# Fitting a nanobody to a charged helical surface

A helix that mixes alanines with charged residues poses a double problem: a binder must fit closely over the small side chains while offering partners to the polar groups it shields from water. The target here, a 3-ketoacyl-ACP reductase from Roseovarius (possibly one domain of it), presented such a surface. Nothing was measured in a laboratory; structures and outcomes alike were computed.

Target sequence: MADLDRLHARLEKLSQKIFHAKSKLKRHGEWHEGHARTSEELAARYADLKARVNENMPHDSAIDHHVTGLELSLREWLADLDDRTK

Starting nanobody: QVQLVESGGGLVQAGGTLKLSCAASGSISSLLYMAWYRQAPGKQRELVASILSSGDTRYADSVKGRFTISKDNAENTLYLRMNSLKPEDTAVYYCKADSLLDGRIVEYWGQGTQVTVSS

Backbone model:
Amino acid sequence: MADLDRLHARLEKLSQKIFHAKSKLKRHGEWHEGHARTSEELAARYADLKARVNENMPHDSAIDHHVTGLELSLREWLADLDDRTK
Amino acid sequence: QVQLVESGGGLVQAGGTLKLSCAASGSISSLLYMAWYRQAPGKQRELVASILSSGDTRYADSVKGRFTISKDNAENTLYLRMNSLKPEDTAVYYCKADSLLDGRIVEYWGQGTQVTVSS
């Protein structure tokens, strides 16, 4: 049985980080179409995983793997933003 | 600011077929996840089928092979085709849609449509 509370906490943290990055880029006048597309893709993946955790279907064993993949994708995006924003 | 309106419910004999519709209106461009849930009297609301933003479909074990979820993006309508209906499928069927607003999931629910399957 996946630890649903831990999965929810990880997903909540992901959502907060995506939102924070968007807000920071907008405040600094650095928001553009490329960031919009990337943030929308990450947000869609987040929403799907959140829905899968809420559904709690038997035999949905890949959720942890996909949450990890999303965490890595977000980490890469944030690192790229730091390099670009100096 | 999304409205969901279900239709297509009714009374049907066991073994019969129904097709439910959920028309979405309002600020629908942000919809990501859509699903059908059902609630029988005295029971908890349960997932029937869902379609993820990726397009992937998912089904509860009790309906797999009998029900089909689909979405018409041009008509902004979610469908549930129900074949080989059983008395156990009797319930109010609800449409659900999720959107993302400011990093938070916002859930929208329809008013429900009654499906009654008689022996």

Numbering is sequential along each chain and follows no antibody scheme. In the starting model, the binder's CDR1 covered target A47 and A51, CDR2 met the acidic target residues D48, E55 and D60, and CDR3 reached target S15, F19 and Y46. Each trial made substitutions in the running best, initially this nanobody.

## Trial 1: S53N+G103E

Against the target, S53N+G103E made for a far worse predicted binder. S53 in CDR2 had hydrogen-bonded to target D48 through both backbone and side chain, while the backbone of G103 in CDR3 had bonded to target S15. Larger residues may have crowded these close approaches, but the variant could not be placed reliably.

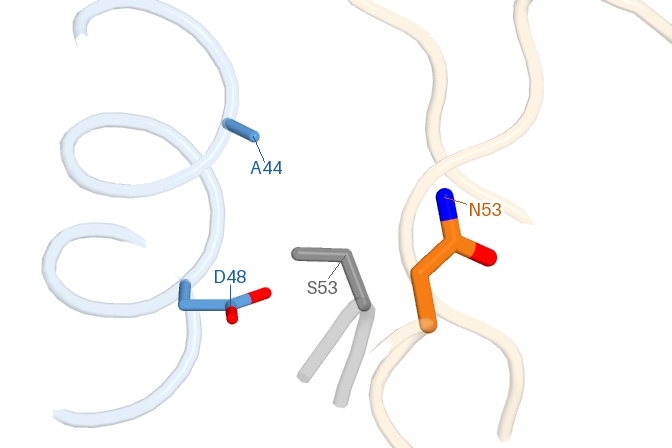
S53N overlaid on the earlier pose near target A44 and D48, with the old side chain gray, the new one orange and target residues blue. In every panel, a dashed line is a polar contact in that particular model; the description keeps to bonds found in a majority of the models.

## Trial 2: L32M+Y33K

The binder was altered by L32M+Y33K, and its predicted grip loosened greatly. In CDR1, L32 had rested against target A47, while Y33 had covered target A51 and hydrogen-bonded to E55. Lysine could in principle pair with that glutamate, but no dependable complex emerged.

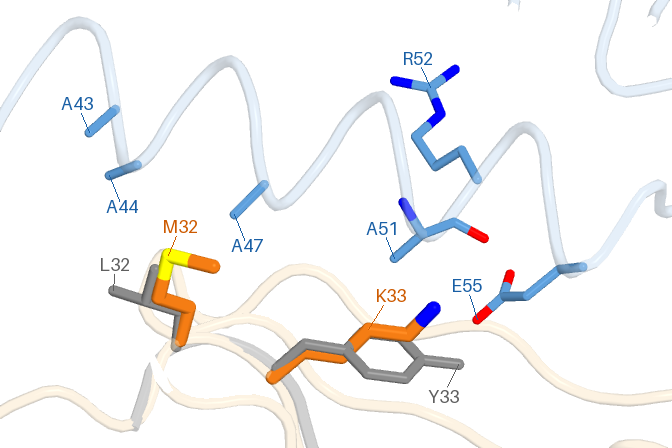
L32M+Y33K overlaid on the earlier pose near target A47, A51 and E55.

## Trial 3: L32F+S50I

The effect of L32F+S50I on predicted binding was a large reduction. S50 in CDR2 had hydrogen-bonded to target E55, which an isoleucine side chain cannot do, and phenylalanine added bulk where L32 had met target A47. Either change could explain the variant's uncertain placement.

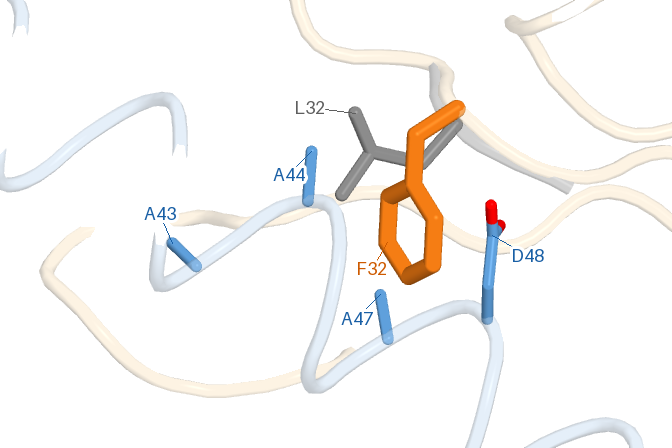
L32F overlaid on the earlier pose near target A44, A47 and D48.

## Trial 4: L52F+R58K

Compared with the running best, L52F+R58K was predicted to bind far more weakly. In CDR2, L52 had lain against target D48 and R52, while R58 had formed salt bridges with target E55 and D60. The new contacts were unresolved. Lysine kept the charge but lacked arginine's broad guanidinium group, which may have been needed to span both acids.

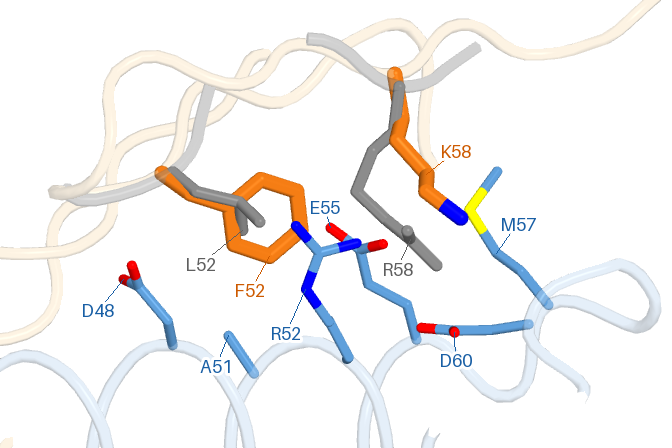
L52F+R58K beside target D48, R52, E55 and D60.

## Trial 5: L32W+S50D

Much weaker binding was computed for L32W+S50D, with no trustworthy orientation. Aspartate put a negative charge where S50 had bonded to target E55, plausibly causing repulsion. Tryptophan may also have been too large for the place L32 had occupied against target A47.

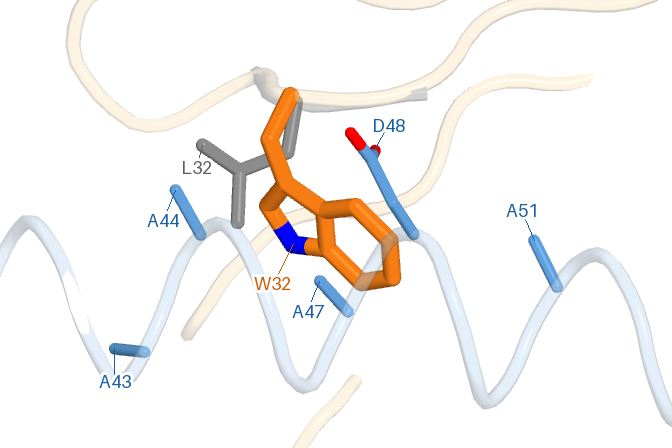
L32W overlaid on the earlier pose near target A44, A47 and A51.

## Trial 6: S50F+S53L

S50F+S53L came out far worse than the running best in the prediction. Both CDR2 serines lost the hydroxyls that had bonded to target E55 and D48, respectively. Covering carboxylates with hydrocarbon is generally costly, a likely reason that no convincing complex formed.

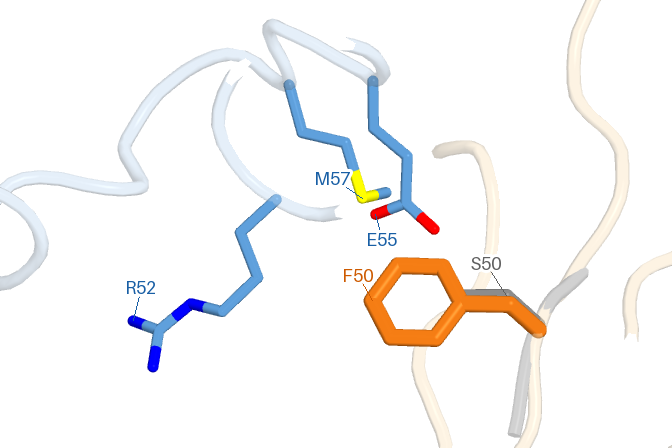
S50F overlaid on the earlier pose near target R52, E55 and M57.

## Trial 7: Y33P+D102Y

Y33P+D102Y made for a better predicted binder and became the running best. P33 in CDR1 gave up tyrosine's contact and hydrogen bond with target E55, kept A51, and gained A47 and D48. Its compact ring may have suited the low surface formed by the alanines.

In CDR3, Y102 lay against target F19 as aspartate had, presumably giving that ring a more compatible neighbor. Neither substitution was tested alone, so the credit could not be divided. In the new design, binder S53 also bonded to the backbone of target A44, while binder L100 kept target Y46 but eased away from A43.

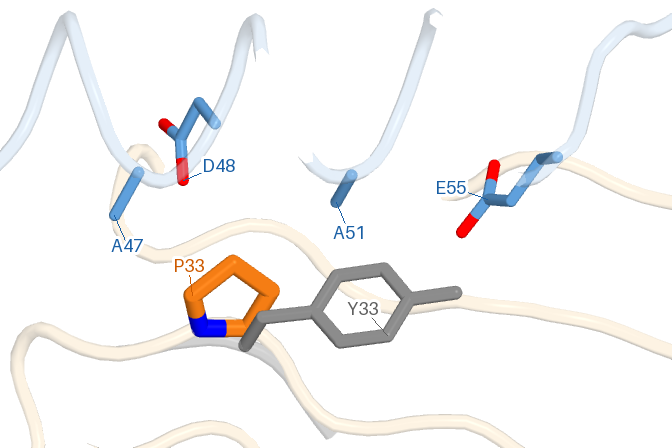
Y33P beside target A47, D48, A51 and E55.

## Trial 8: S53Q+R58S

With S53Q+R58S, the modelled grip loosened sharply, and the binder's position became uncertain. Serine could not reproduce the salt bridges from R58 to target E55 and D60. Glutamine remained polar but was perhaps too long to bond to target A44 and D48 as S53 had.

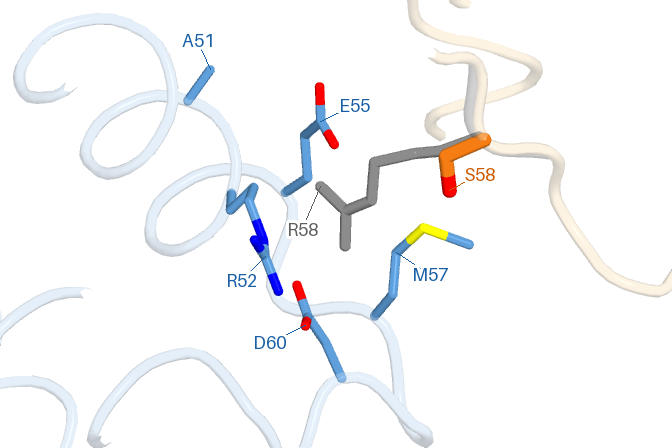
R58S overlaid on the earlier pose near target E55, M57 and D60.

## Trial 9: S50A+S53M

The effect of S50A+S53M was a steep reduction in predicted binding. The hydroxyls serving target E55 and D48 were again removed, and no reliable interface remained. Alanine was unlikely to cause crowding, which pointed to lost hydrogen bonds or to methionine's bulk.

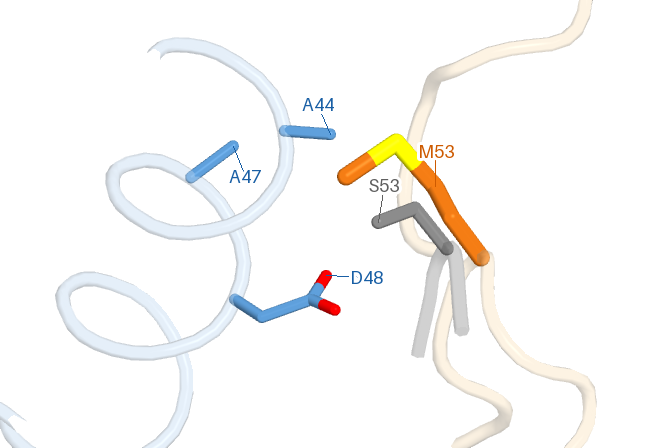
S53M overlaid on the earlier pose near target A44, A47 and D48.

## Trial 10: S54G+L100A

Set against the running best, S54G+L100A was expected to bind much more weakly. The backbone hydrogen bond from S54 in CDR2 to target D48 gave way to a glancing contact. In CDR3, A100 lost leucine's contact with target Y46 and only grazed A43. Glycine may have made its loop too flexible, while alanine probably lacked the reach to cover the tyrosine.

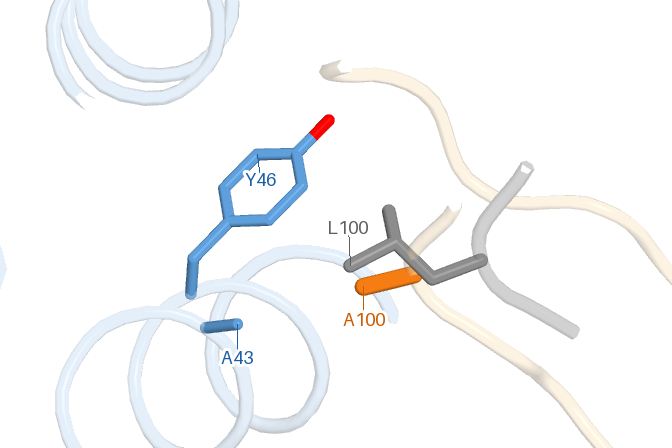
L100A beside target A43 and Y46.

## Trial 11: D56S+Y102R

For D56S+Y102R, computed binding was far weaker and the arrangement unclear. Arginine placed a charge where Y102 had met target F19, perhaps a poorer match for that ring. D56 in CDR2 had made no persistent target contact, so the contacts could not explain any part it played.

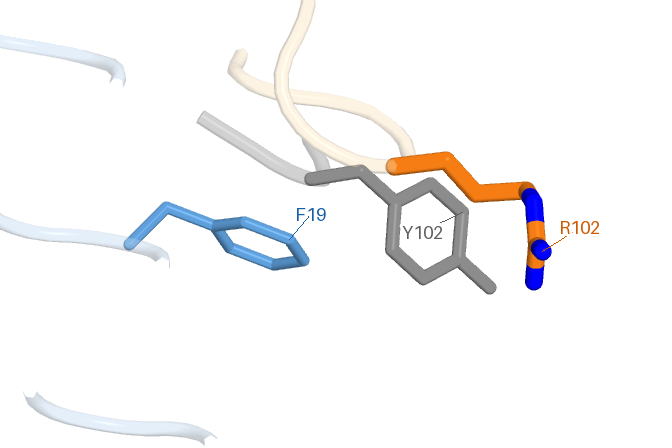
Y102R overlaid on the earlier pose near target F19.

## Trial 12: P33G+S53R

P33G+S53R fared far worse than the running best in the prediction. Glycine removed the ring that had covered target A47, D48 and A51. Arginine offered a charge complementary to target D48, but may not have fitted where serine had. No credible placement was available to check this.

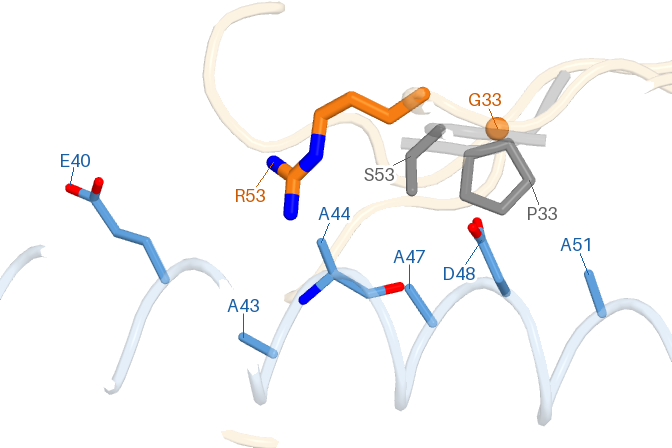
P33G+S53R overlaid on the earlier pose near target A44, A47, D48 and A51.

## Trial 13: R58H+Y59M

R58H+Y59M made for a much poorer predicted binder with an ill-defined interface. Histidine, shorter than arginine and mostly neutral, probably could not maintain the salt bridges to target E55 and D60. The neighboring binder residue Y59 had only brushed target M57, although its replacement could have acted indirectly.

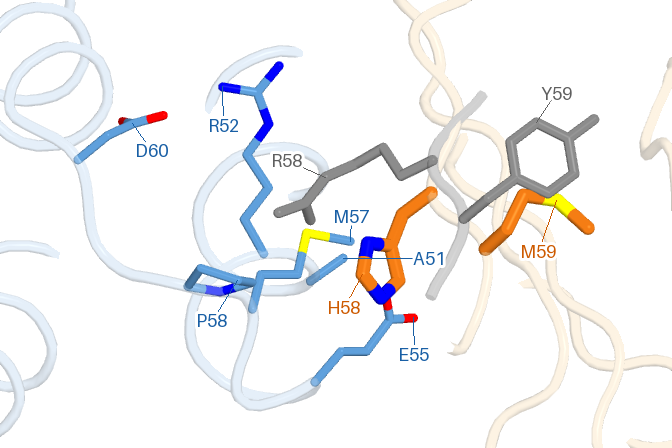
R58H+Y59M beside target E55, M57 and D60.

## Trial 14: S53K+R58Y

After S53K+R58Y, the predicted grip was much looser and the orientation doubtful. CDR2 kept its net charge, but lost both the hydroxyl facing target D48 and the arginine bridging target E55 and D60. The placement of polar groups apparently mattered more than their total charge.

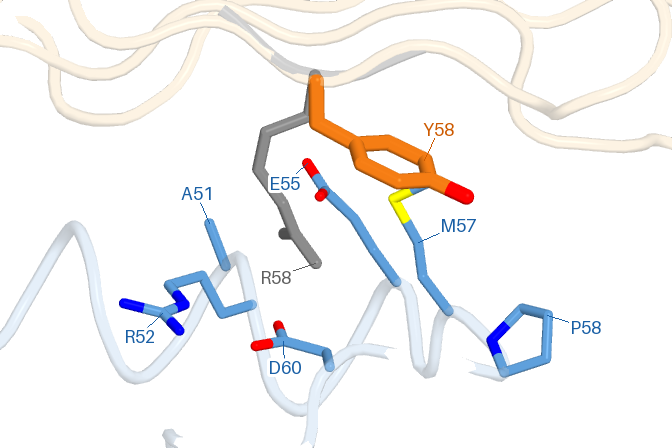
R58Y, from S53K+R58Y, overlaid on the earlier pose near target E55, M57 and D60.

## Trial 15: R58Y+G103T

Judged against the running best, R58Y+G103T greatly reduced predicted binding. Tyrosine again removed the charge paired with target E55 and D60, while threonine added a branched side chain where the G103 backbone had met target S15. With the new geometry uncertain, either or both could have been responsible.

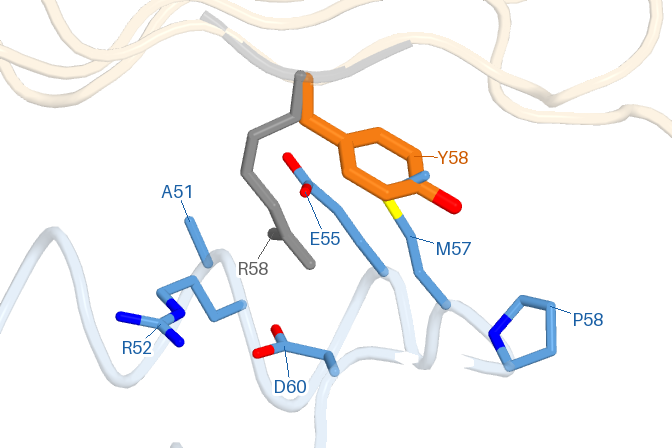
R58Y, from R58Y+G103T, overlaid on the earlier pose near target R52, E55 and D60.

## Trial 16: S53G+L100D

The S53G+L100D variant was predicted to bind far more weakly than the running best, and found no settled position. Glycine removed a hydroxyl partner of target D48. Aspartate replaced the leucine beside target Y46 with a short, charged group, probably ill suited to that nonpolar contact.

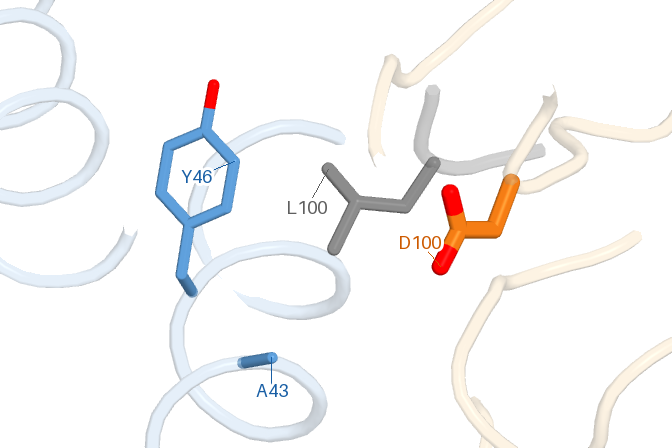
L100D overlaid on the earlier pose near target A43 and Y46.

## Trial 17: P33V+L100I

Far weaker binding was computed for P33V+L100I. P33 had fitted against target A47, D48 and A51, and L100 against target Y46; their replacements could not be located with confidence. Both remained nonpolar, suggesting that shape or backbone preference mattered at one or both positions, since valine and isoleucine branch close to the backbone.

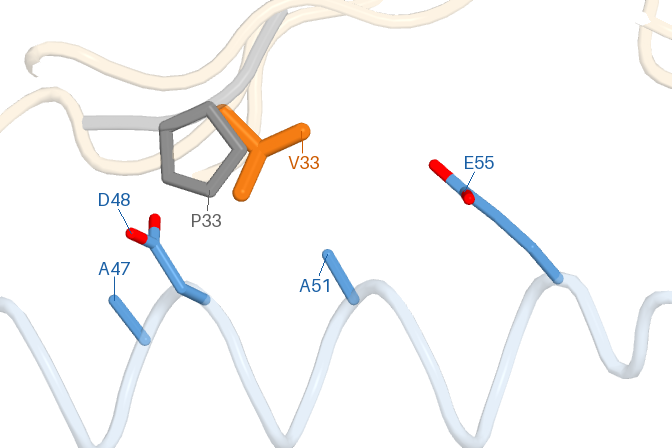
P33V overlaid on the earlier pose near target A47, D48 and A51.

## Trial 18: L31K+L52M

L31K+L52M came out better than the running best in the prediction, and both substitutions were carried forward. M52 in CDR2 kept leucine's contacts with target D48 and R52 and added A51, perhaps because its flexible, unbranched chain followed the helix more closely.

In CDR1, L31 had only skimmed target A44 and D48, and K31 made no lasting contact. Lysine may have suited an exposed position, so the gain could not be assigned to methionine alone.

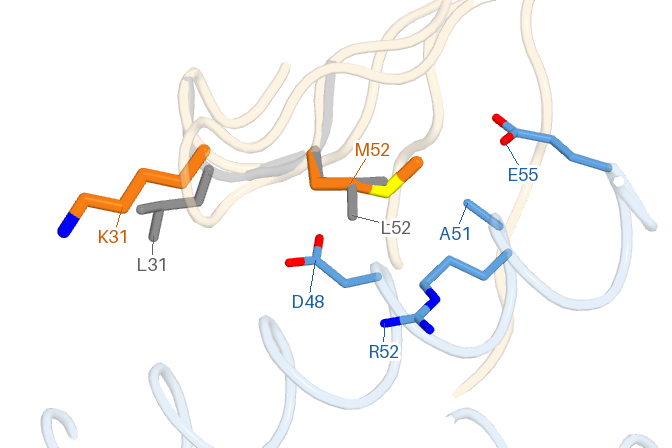
L31K+L52M with target D48, A51, R52 and E55.

## Trial 19: P33Y+M52L

P33Y+M52L made for a worse predicted binder and was not kept. Restoring these starting residues recovered the hydrogen bond from Y33 to target E55, and binder L100 regained target A43. However, Y33 lacked proline's contacts with target A47 and D48, and L52 lost target A51. Because binder K31 and Y102 stayed in place, the comparison supported P33 and M52 as a pair without separating them.

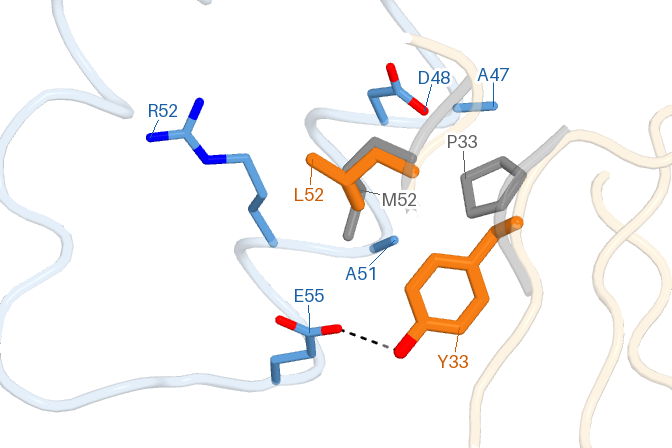
P33Y+M52L beside target A47, D48, A51, R52 and E55.

## What this target wants from a binder

The best design overall came from trial 18 and carried L31K+Y33P+L52M+D102Y. It was predicted to bind better than the starting nanobody, and its interface was modelled with moderate confidence.

Final sequence: QVQLVESGGGLVQAGGTLKLSCAASGSISSKLPMAWYRQAPGKQRELVASIMSSGDTRYADSVKGRFTISKDNAENTLYLRMNSLKPEDTAVYYCKADSLLYGRIVEYWGQGTQVTVSS

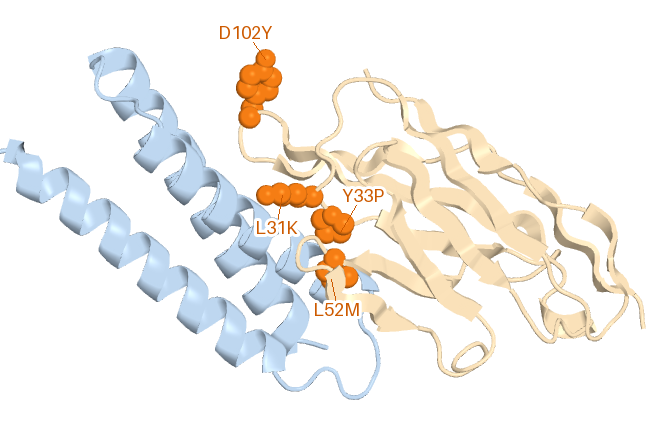
The final complex, with the target pale blue, the binder pale orange and side chains that differ from the start as orange spheres.

The predictions favored precisely placed polar partners for the target's acids, supplied by CDR2. Small serines at binder positions 53 and 54 engaged target D48, binder S50 bonded to target E55, and binder R58 bridged target E55 and D60 despite the like charge of target R52 nearby. Every variant that replaced one of these fared far worse, although each carried two substitutions.

Around those bonds, the predictions favored closely fitting, largely nonpolar side chains: compact proline at binder position 33 over target A47 and A51, flexible methionine at 52 beside it, leucine at 100 against target Y46, and tyrosine at 102 against target F19. Binder G103 supplied a backbone bond to target S15. Two untested binder residues completed the interface, framework L47 against target E55 and M57, and I105 against target Y46, A47 and K50.

The changes to avoid, on this paired evidence, were removing those CDR2 serines, replacing R58 even with lysine, adding bulk at binder positions 32 or 103, and shortening, charging or rebranching L100. Additional positive charge at contact positions did not rescue any variant, which suggested that this acidic site rewarded fit and hydrogen-bond geometry above charge alone.